Student: The target is large ribosomal subunit protein uL11 from Wolbachia pipientis wMel: MSVIVAKINLLMEAGKAVPGPKIASVLGPRGIPVPKFCEAFNKVTSAANANYKVGDLVTVRISIKDDRSHDFTVSGPPVAYLLKQEAKLSKSSGNPGKELVAKLPMSAIIKVAKCKMVDMKVDNEDSAVKMVVGTAKSMGIEVVEG

The starting antibody Fv, numbered sequentially along each chain, is: VH: DVQLQESGPGLVKPSQSLSLTCSVTGYSITSGNYWNWIRQFPGNKLEWMGYIYQGGYTSYNPSLKNRVSITRDTSKNQFFLKLNSVTAEDTARYYCTREAGSALYWGQGTLVTVSA VL: DIVMTQSQKFMSTSVGDRVSITCKASQNVNNNLAWYQQKPGQSPKLLIYSASNRYTGVPDRFTGSGSGTDFTLTINNMKSEDLADYFCQQSWISPDTFGAGTKLELK

Predicted starting complex, target first:
């Protein structure tokens, strides 16, 4: 029976993790073979998934056990990442280079909220939308009609 | 506490398939981390054949990729080796192992002889 | 593939000696290096994990050292029960690879 002795949270690109200094500095001291870990992560996160696509930044939660084994779970992209993606799409179509502090239509907010509801295991869309609006405001994104 | 035990036929004819079972007690094969098959030839050379990861995906030694497959039955806590088209050069002692924390934990090993 | 080289196939030794067995990896394996002891007719037994940590029940006369590519297993005050094959193994990158082994023999 194994006891969890440490927990680590990382942001990693789904399906595209490579061994690098950042990952190695966090996982190497814990006895995790970083290349093998990246291989396992890439296999898990390359499978068909409604929550994220290959290349998306995802949250990885790693548990280290007292027998030096590890487990990891993956959840979808952070809300801030999803909002930046929507703002880039809006900026690309509307375009000028100074709109990183931007406006997003409520439809984009709802899209992000629905994506995160799978991770949050929440049935209440209104609650998820409120959380996403809160994050958008903290990032300097104004939510508008449309 | 974790115990691994290999089982299967000790004699296999050339061109047939070798099939082995690893029965694991005291630890779940759906947990940490890699569940390997390794063989030791006469003369003591060791060769990693492949693993099934705790999450179910497999990785194989490129030298064996077309002949080897590893599967599992999580309800029985067992994982399996199949090696196709065997020859006398596949005669070896076959081990299943658990890999965690930079180390292997070995089963007892089972001798498989390939002979007409 | 990472090639693990144990340059000494055989080592002649006497009870009480200090014995050093070396292992060189063809590329960096960090500290993902293990040492195993194998006696005739037995399964390999883990001695050292993560390059330098003794496994439970292993006598303190066994020590592991090194990192990256150069590793050493040292047996202080060698005993007759230590006569065996010793091999290193890296688990950093698939495929796992093993040294060819070093057999300790009495002079």
């Amino acid at each position: 029976m194994s006891v969890i002795v440490a927990k680590i949270n990382l942001l990693m690109e789904a399906g595209k993790a490579v061994p690098g200094p950042k990952i190695a500095s966090v996982l190497g001291p814990r006895g995790i073979p970083v290349p093998k870990f990246c291989e396992a992560f890439n296999k898990v996160t390359s499978a068909a998934n409604a929550n994220y696509k290959v290349g998306d930044l995802v949250t990885v939660r790693i548990s280290i056990k007292d027998d030096r084994s590890h487990d990891f779970t993956v959840s979808g992209p952070p809300v801030a990442y999803l909002l930046k993606q929507e703002a880039k799409l809006s900026k690309s179509s509307g375009n000028p280079g100074k709109e990183l502090v931007a406006k997003l239509p409520m439809s984009a907010i709802i899209k992000v909220a629905k994506c995160k509801m799978v991770d949050m295991k929440v049935d209440n869309e209104d609650s998820a939308v409120k959380m996403v609006v809160g994050t958008a405001k903290s990032m300097g994104i104004e939510v508008v009609e449309g | 506490d974790v115990q691994l035990q290999e089982s299967g036929p000790g004699l296999v004819k050339p061109s047939q398939s070798l099939s082995l079972t690893c029965s694991v007690t005291g630890y779940s094969i759906t947990s940490g981390n890699y569940w390997n098959w390794i063989r030791q030839f006469p003369g003591n050379k060791l060769e990693w054949m492949g693993y099934i990861y705790q999450g179910g995906y497999t990785s194989y030694n490129p030298s064996l990729k077309n002949r080897v497959s590893i599967t599992r039955d999580t309800s029985k806590n067992q994982f399996f080796l199949k090696l196709n088209s065997v020859t006398a050069e596949d005669t070896a002692r076959y081990y299943c192992t658990r890999e965690a924390g930079s180390a292997l934990y070995w089963g007892q090993g089972t001798l498989v002889t390939v002979s007409a | 593939d990472i090639v693990m080289t144990q340059s000494q196939k055989f080592m002649s030794t006497s009870v009480g000696d200090r014995v050093s067995i070396t292992c060189k990896a063809s590329q960096n394996v960090n500290n993902n290096l293990a040492w195993y002891q194998q006696k005739p007719g037995q399964s390999p037994k883990l001695l050292i994990y993560s390059a330098s940590n003794r496994y439970t029940g292993v006598p303190d006369r066994f020590t592991g050292s090194g990192s990256g590519t150069d590793f050493t297993l040292t047996i202080n005050n060698m005993k007759s029960e230590d006569l065996a094959d010793y091999f290193c193994q890296q688990s950093w990158i698939s495929p796992d690879t093993f040294g060819a082994g070093t057999k300790l023999e009495l002079k």

Tutor: Every structure and change in binding here comes from prediction, not measurement.

Student: What does glutamate do in place of L:Tyr49, a framework residue resting against target Arg68?

Tutor: It is predicted to impair binding. The glutamate forms a salt bridge with Arg68, but H:Tyr105 loses its hydrogen bond to that arginine. An exposed charge pair may be poor compensation for that bond and the ring's packing.

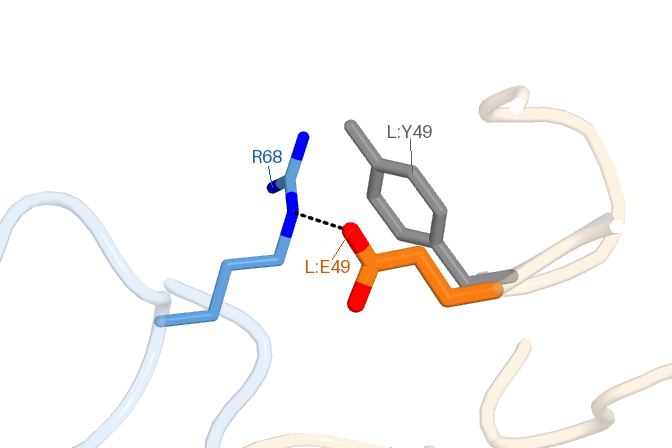
Glutamate in place of L:Tyr49 near target Arg68, with the old side chain gray, the new one orange and target residues blue. Each close-up shows one of several predicted models, with close polar atoms joined by dashes; a bond that most other predictions lack is treated as absent in the text.

Student: And tyrosine in place of H:Asn33? This CDR-H1 asparagine packs against target Ser69 and His70, hydrogen-bonding to both the backbone and side chain of His70.

Tutor: Predicted affinity decreases sharply, and the antibody has no reliable placement on the target. A bulky ring probably cannot reproduce the small amide's bonds along this strand.

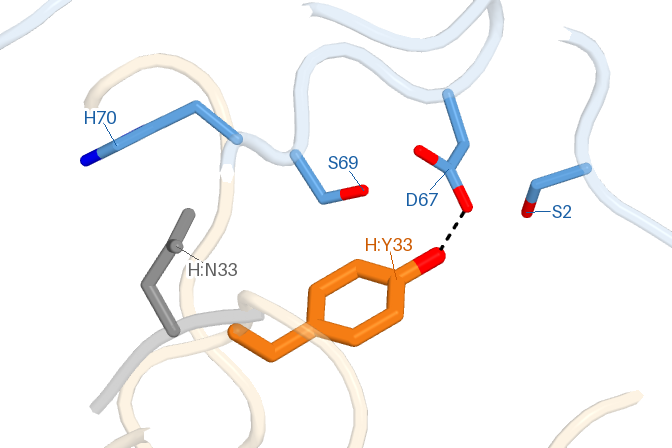
Tyrosine in place of H:Asn33, with target Ser2, Asp67, Ser69 and His70.

Student: Suppose that tyrosine comes with histidine in place of H:Tyr105, the CDR-H3 residue bonded to target Arg68.

Tutor: The modelled interface again deteriorates badly, leaving the pose uncertain. The tyrosine did that alone, so we learn little about the histidine.

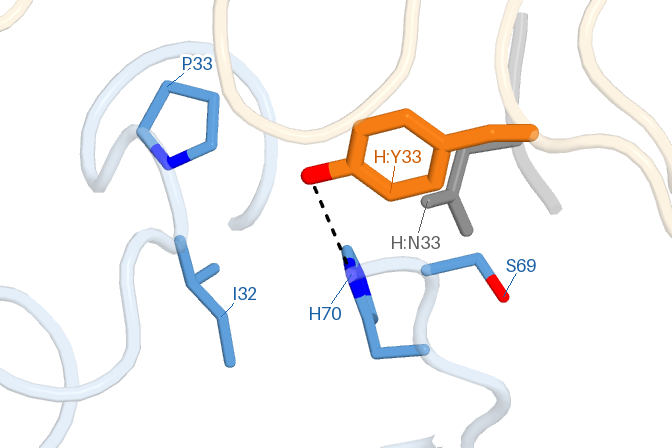
Tyrosine in place of H:Asn33 in the double mutant, with target Ile32, Pro33, Ser69 and His70.

Student: What about asparagine in place of H:Gly101, which only grazes target Arg68 from CDR-H3?

Tutor: That is expected to hurt greatly. No dependable pose emerges, so contacts cannot tell us why. The loop may need glycine's flexibility, or may lack room for a side chain.

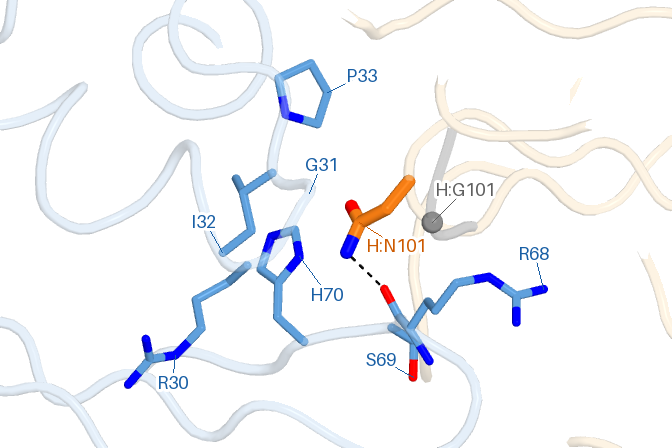
Asparagine in place of H:Gly101, with target Arg30 through Pro33 and Arg68 through His70.

Student: In CDR-L3, L:Trp92 lies across target Pro33, Val34 and Pro35. How does valine fare in its place?

Tutor: Predicted affinity is about unchanged, and the parent sequence stays. Valine packs only on Pro35, while the H:Gly101 backbone gains a hydrogen bond to Arg68. A smaller hydrophobic group apparently suffices.

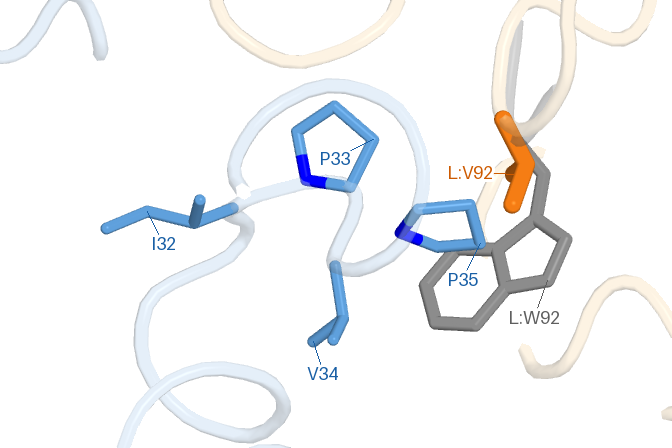
Valine in place of L:Trp92, with target Ile32, Pro33, Val34 and Pro35.

Student: Nearby, L:Ser94 makes glancing contact with target Lys36 and Glu39. What happens with glutamate in its place?

Tutor: The modelled interface improves, and this mutant becomes the parent sequence. The longer side chain packs against Lys36, on a target helix. That packing and the lysine's positive charge plausibly outweigh the like charge of nearby Glu39.

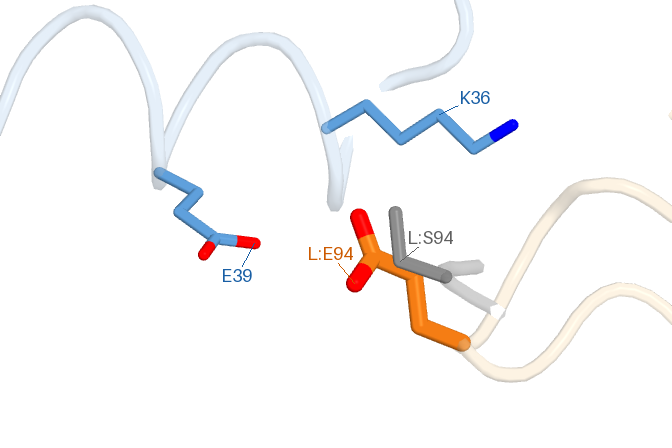
Glutamate in place of L:Ser94, with target Lys36 and Glu39.

Student: Now take phenylalanine in place of both H:Ser31, which has no consistent target contact, and H:Tyr53, which packs on target Ala40 from CDR-H2.

Tutor: Together they are predicted to impair binding severely. H:Phe31 only brushes target Lys65, and H:Phe53 packs on Phe72. H:Gln54 trades its hydrogen bond with Asp71 for one to the Phe72 backbone, and H:Tyr57 loses its bond to the Ala40 backbone. These shifts do not clearly explain so large a drop, and neither replacement can be singled out.

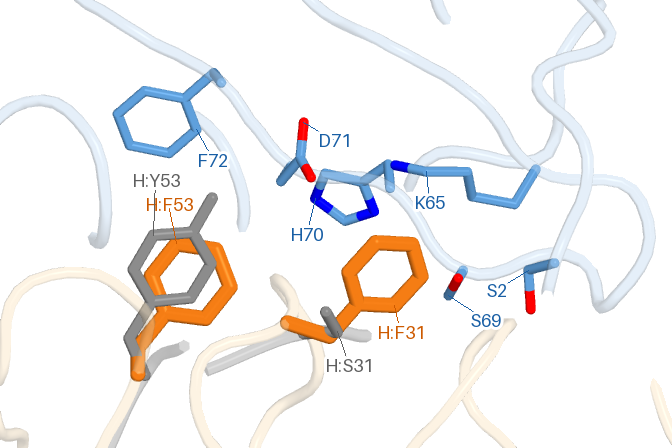
Phenylalanine in place of H:Ser31 and H:Tyr53, the old binder laid onto the new pose, with target Ser2, Lys65 and Ser69 through Phe72.

Student: What if phenylalanine in place of H:Ser31 is paired with phenylalanine in place of H:Tyr57? Besides that backbone bond, the CDR-H2 tyrosine packs on target Glu39, Ala40 and Lys43.

Tutor: Predicted binding holds about level, so neither is kept. H:Phe57 still packs on Ala40 and Lys43, while H:Phe31 skims Lys65 and Asp71. The hydroxyl seems dispensable, although opposing effects could be cancelling.

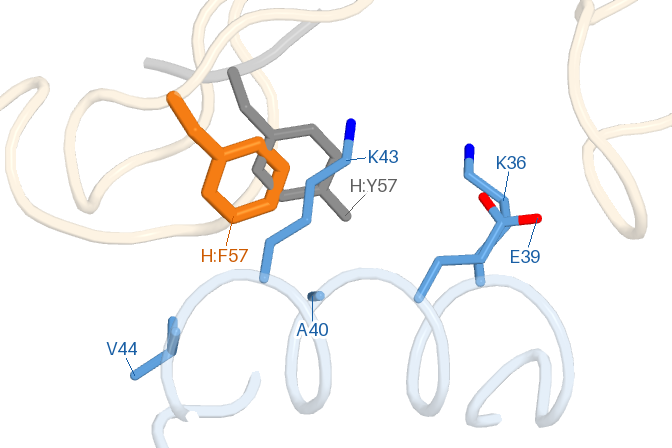
Phenylalanine in place of H:Tyr57, with target Lys36, Glu39, Ala40, Lys43 and Val44.

Student: How about valine in place of L:Asn32, a CDR-L1 residue lightly touching target Ile32, Pro33 and Val34?

Tutor: Predicted affinity decreases. Valine makes no steady contact with the target. Although the patch is hydrophobic, the branched side chain may be the wrong shape to reach it.

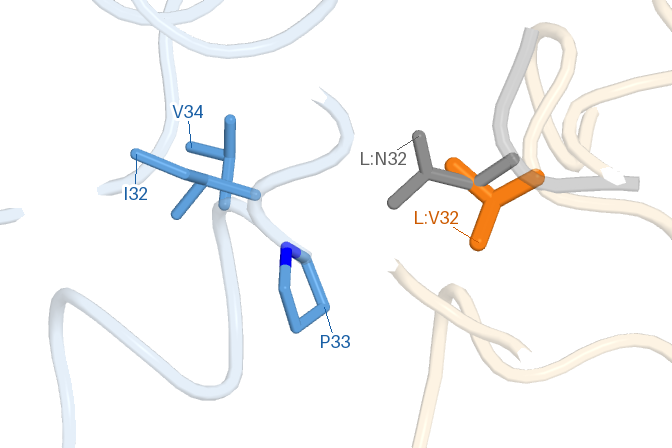
Valine in place of L:Asn32, with target Ile32, Pro33 and Val34.

Student: Consider glutamine in place of H:Tyr27 with alanine in place of L:Ser50. The CDR-H1 tyrosine hydrogen-bonds to target Asp67 and Ser69, and the CDR-L2 serine just reaches target Gly31.

Tutor: The pair is expected to hurt. Glutamine only grazes Ser2 and Asp67, and alanine has no lasting contact. Losing the tyrosine's bonds is a plausible cause, but the two effects cannot be separated.

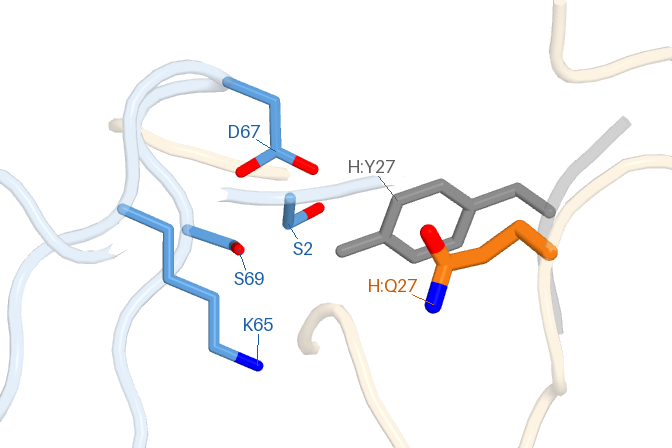
Glutamine in place of H:Tyr27, with target Ser2, Lys65, Asp67 and Ser69.

Student: And asparagine in place of H:Tyr51, plus phenylalanine in place of H:Tyr57? In CDR-H2, the first packs on target Lys36, and the second on Glu39, Ala40 and Lys43.

Tutor: This mutant is predicted to improve binding, and both replacements join the parent sequence. H:Asn51 has no regular target contact, while H:Phe57 packs on Lys43 and Val44, and H:Ser59 gains a hydrogen bond to Lys43. Removing one ring may let the other settle farther along the helix, though neither replacement appears alone to confirm it.

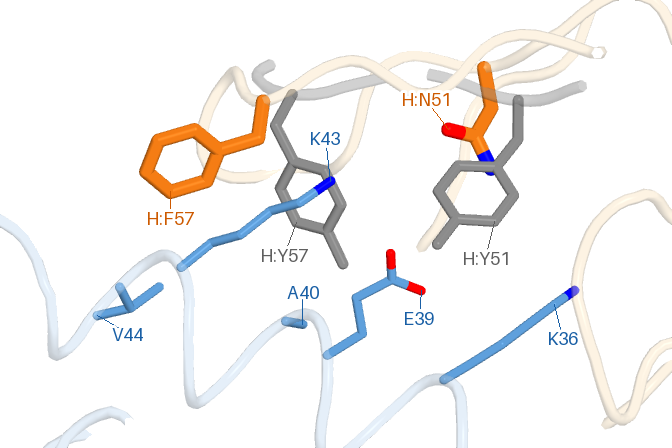
Asparagine in place of H:Tyr51 and phenylalanine in place of H:Tyr57, with target Lys36, Glu39, Ala40, Lys43 and Val44.

Student: On this parent, what does phenylalanine alone do in place of H:Tyr53, which still sits against target Ala40?

Tutor: Predicted affinity increases, so it is carried forward. The ring packs on Ala40 and Lys43, H:Phe57 reaches Ala47, and H:Gln54 again switches its bond from Asp71 to the Phe72 backbone. Two hydrogen bonds involving Lys36 are lost, but better nonpolar packing may compensate. This replacement was part of a severe predicted loss alongside H:Phe31 on the earlier parent, so its value probably depends on its neighbors.

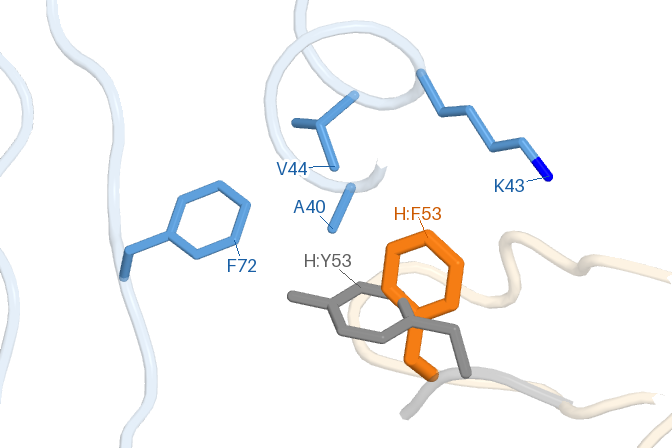
Phenylalanine in place of H:Tyr53, with target Ala40, Lys43, Val44 and Phe72.

Student: H:Tyr34, in CDR-H1, packs against target Lys36. What about aspartate in its place?

Tutor: The modelled interface deteriorates drastically, with no trustworthy pose. Lys36 already has acidic partners in H:Glu99 and L:Asp96, so another may crowd negative charge together while removing the ring that supports the lysine.

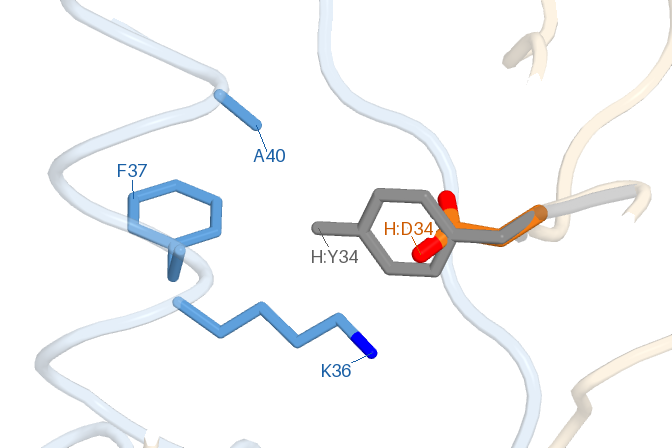
Aspartate in place of H:Tyr34, the mutant laid onto the earlier design's pose, with target Lys36, Phe37 and Ala40.

Student: And glycine in place of H:Ser59, the CDR-H2 residue hydrogen-bonded to target Lys43?

Tutor: Little changes in predicted binding, and the serine stays. Glycine hardly contacts Lys43, but L:Glu94 gains a salt bridge to it, perhaps offsetting the lost bond.

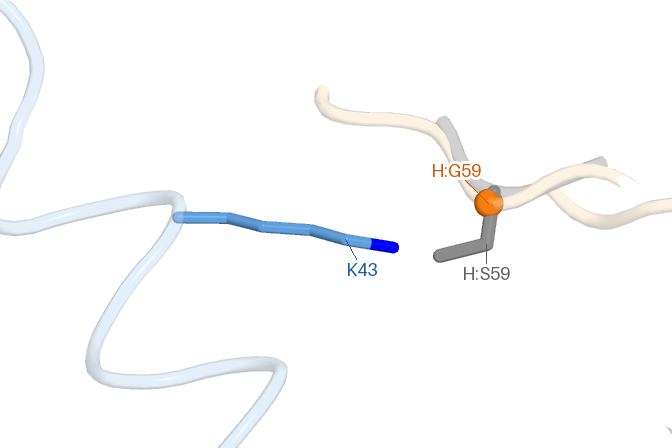
Glycine in place of H:Ser59, with target Lys43.

Student: Which design comes out best overall?

Tutor: The one carrying L:Glu94, H:Asn51, H:Phe53 and H:Phe57, with a confidently modelled interface and far better predicted binding than the start: VH: DVQLQESGPGLVKPSQSLSLTCSVTGYSITSGNYWNWIRQFPGNKLEWMGNIFQGGFTSYNPSLKNRVSITRDTSKNQFFLKLNSVTAEDTARYYCTREAGSALYWGQGTLVTVSA VL: DIVMTQSQKFMSTSVGDRVSITCKASQNVNNNLAWYQQKPGQSPKLLIYSASNRYTGVPDRFTGSGSGTDFTLTINNMKSEDLADYFCQQSWIEPDTFGAGTKLELK

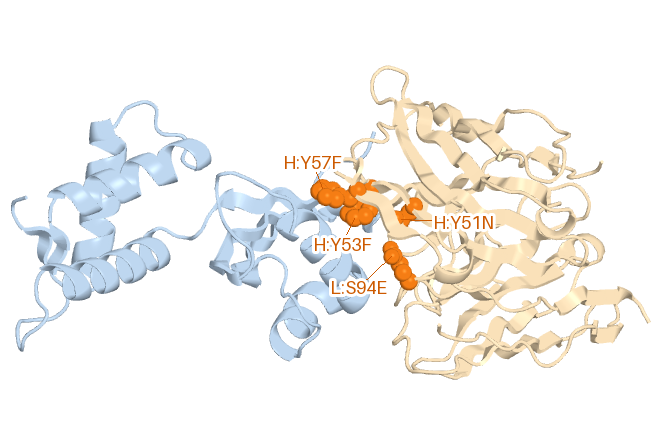
The whole final complex, with the target pale blue, the binder pale orange and side chains that differ from the start as orange spheres.

Student: So what does this target want from a binder?

Tutor: The predictions favor surrounding target Lys36 with salt bridges from H:Glu99 and L:Asp96, and packing from H:Tyr34 and L:Glu94. Around Ala40, Lys43, Val44 and Ala47, they favor nonpolar rings at H:53 and H:57, in the company of the smaller H:Asn51.

Across target residues 65 to 72, they favor mostly polar partners: H:Asn33 for His70, H:Arg98 for Asp67, H:Gln54 for the Phe72 backbone, and tyrosines at L:49 and H:105 for Arg68. H:Tyr27 and L:Asn32 look worth keeping, while L:92 and H:59 tolerate smaller residues.

They disfavor a bulky ring at H:33, asparagine in place of H:Gly101, and exchanging the tyrosines at H:34 or L:49 for acids merely because a positive charge lies nearby.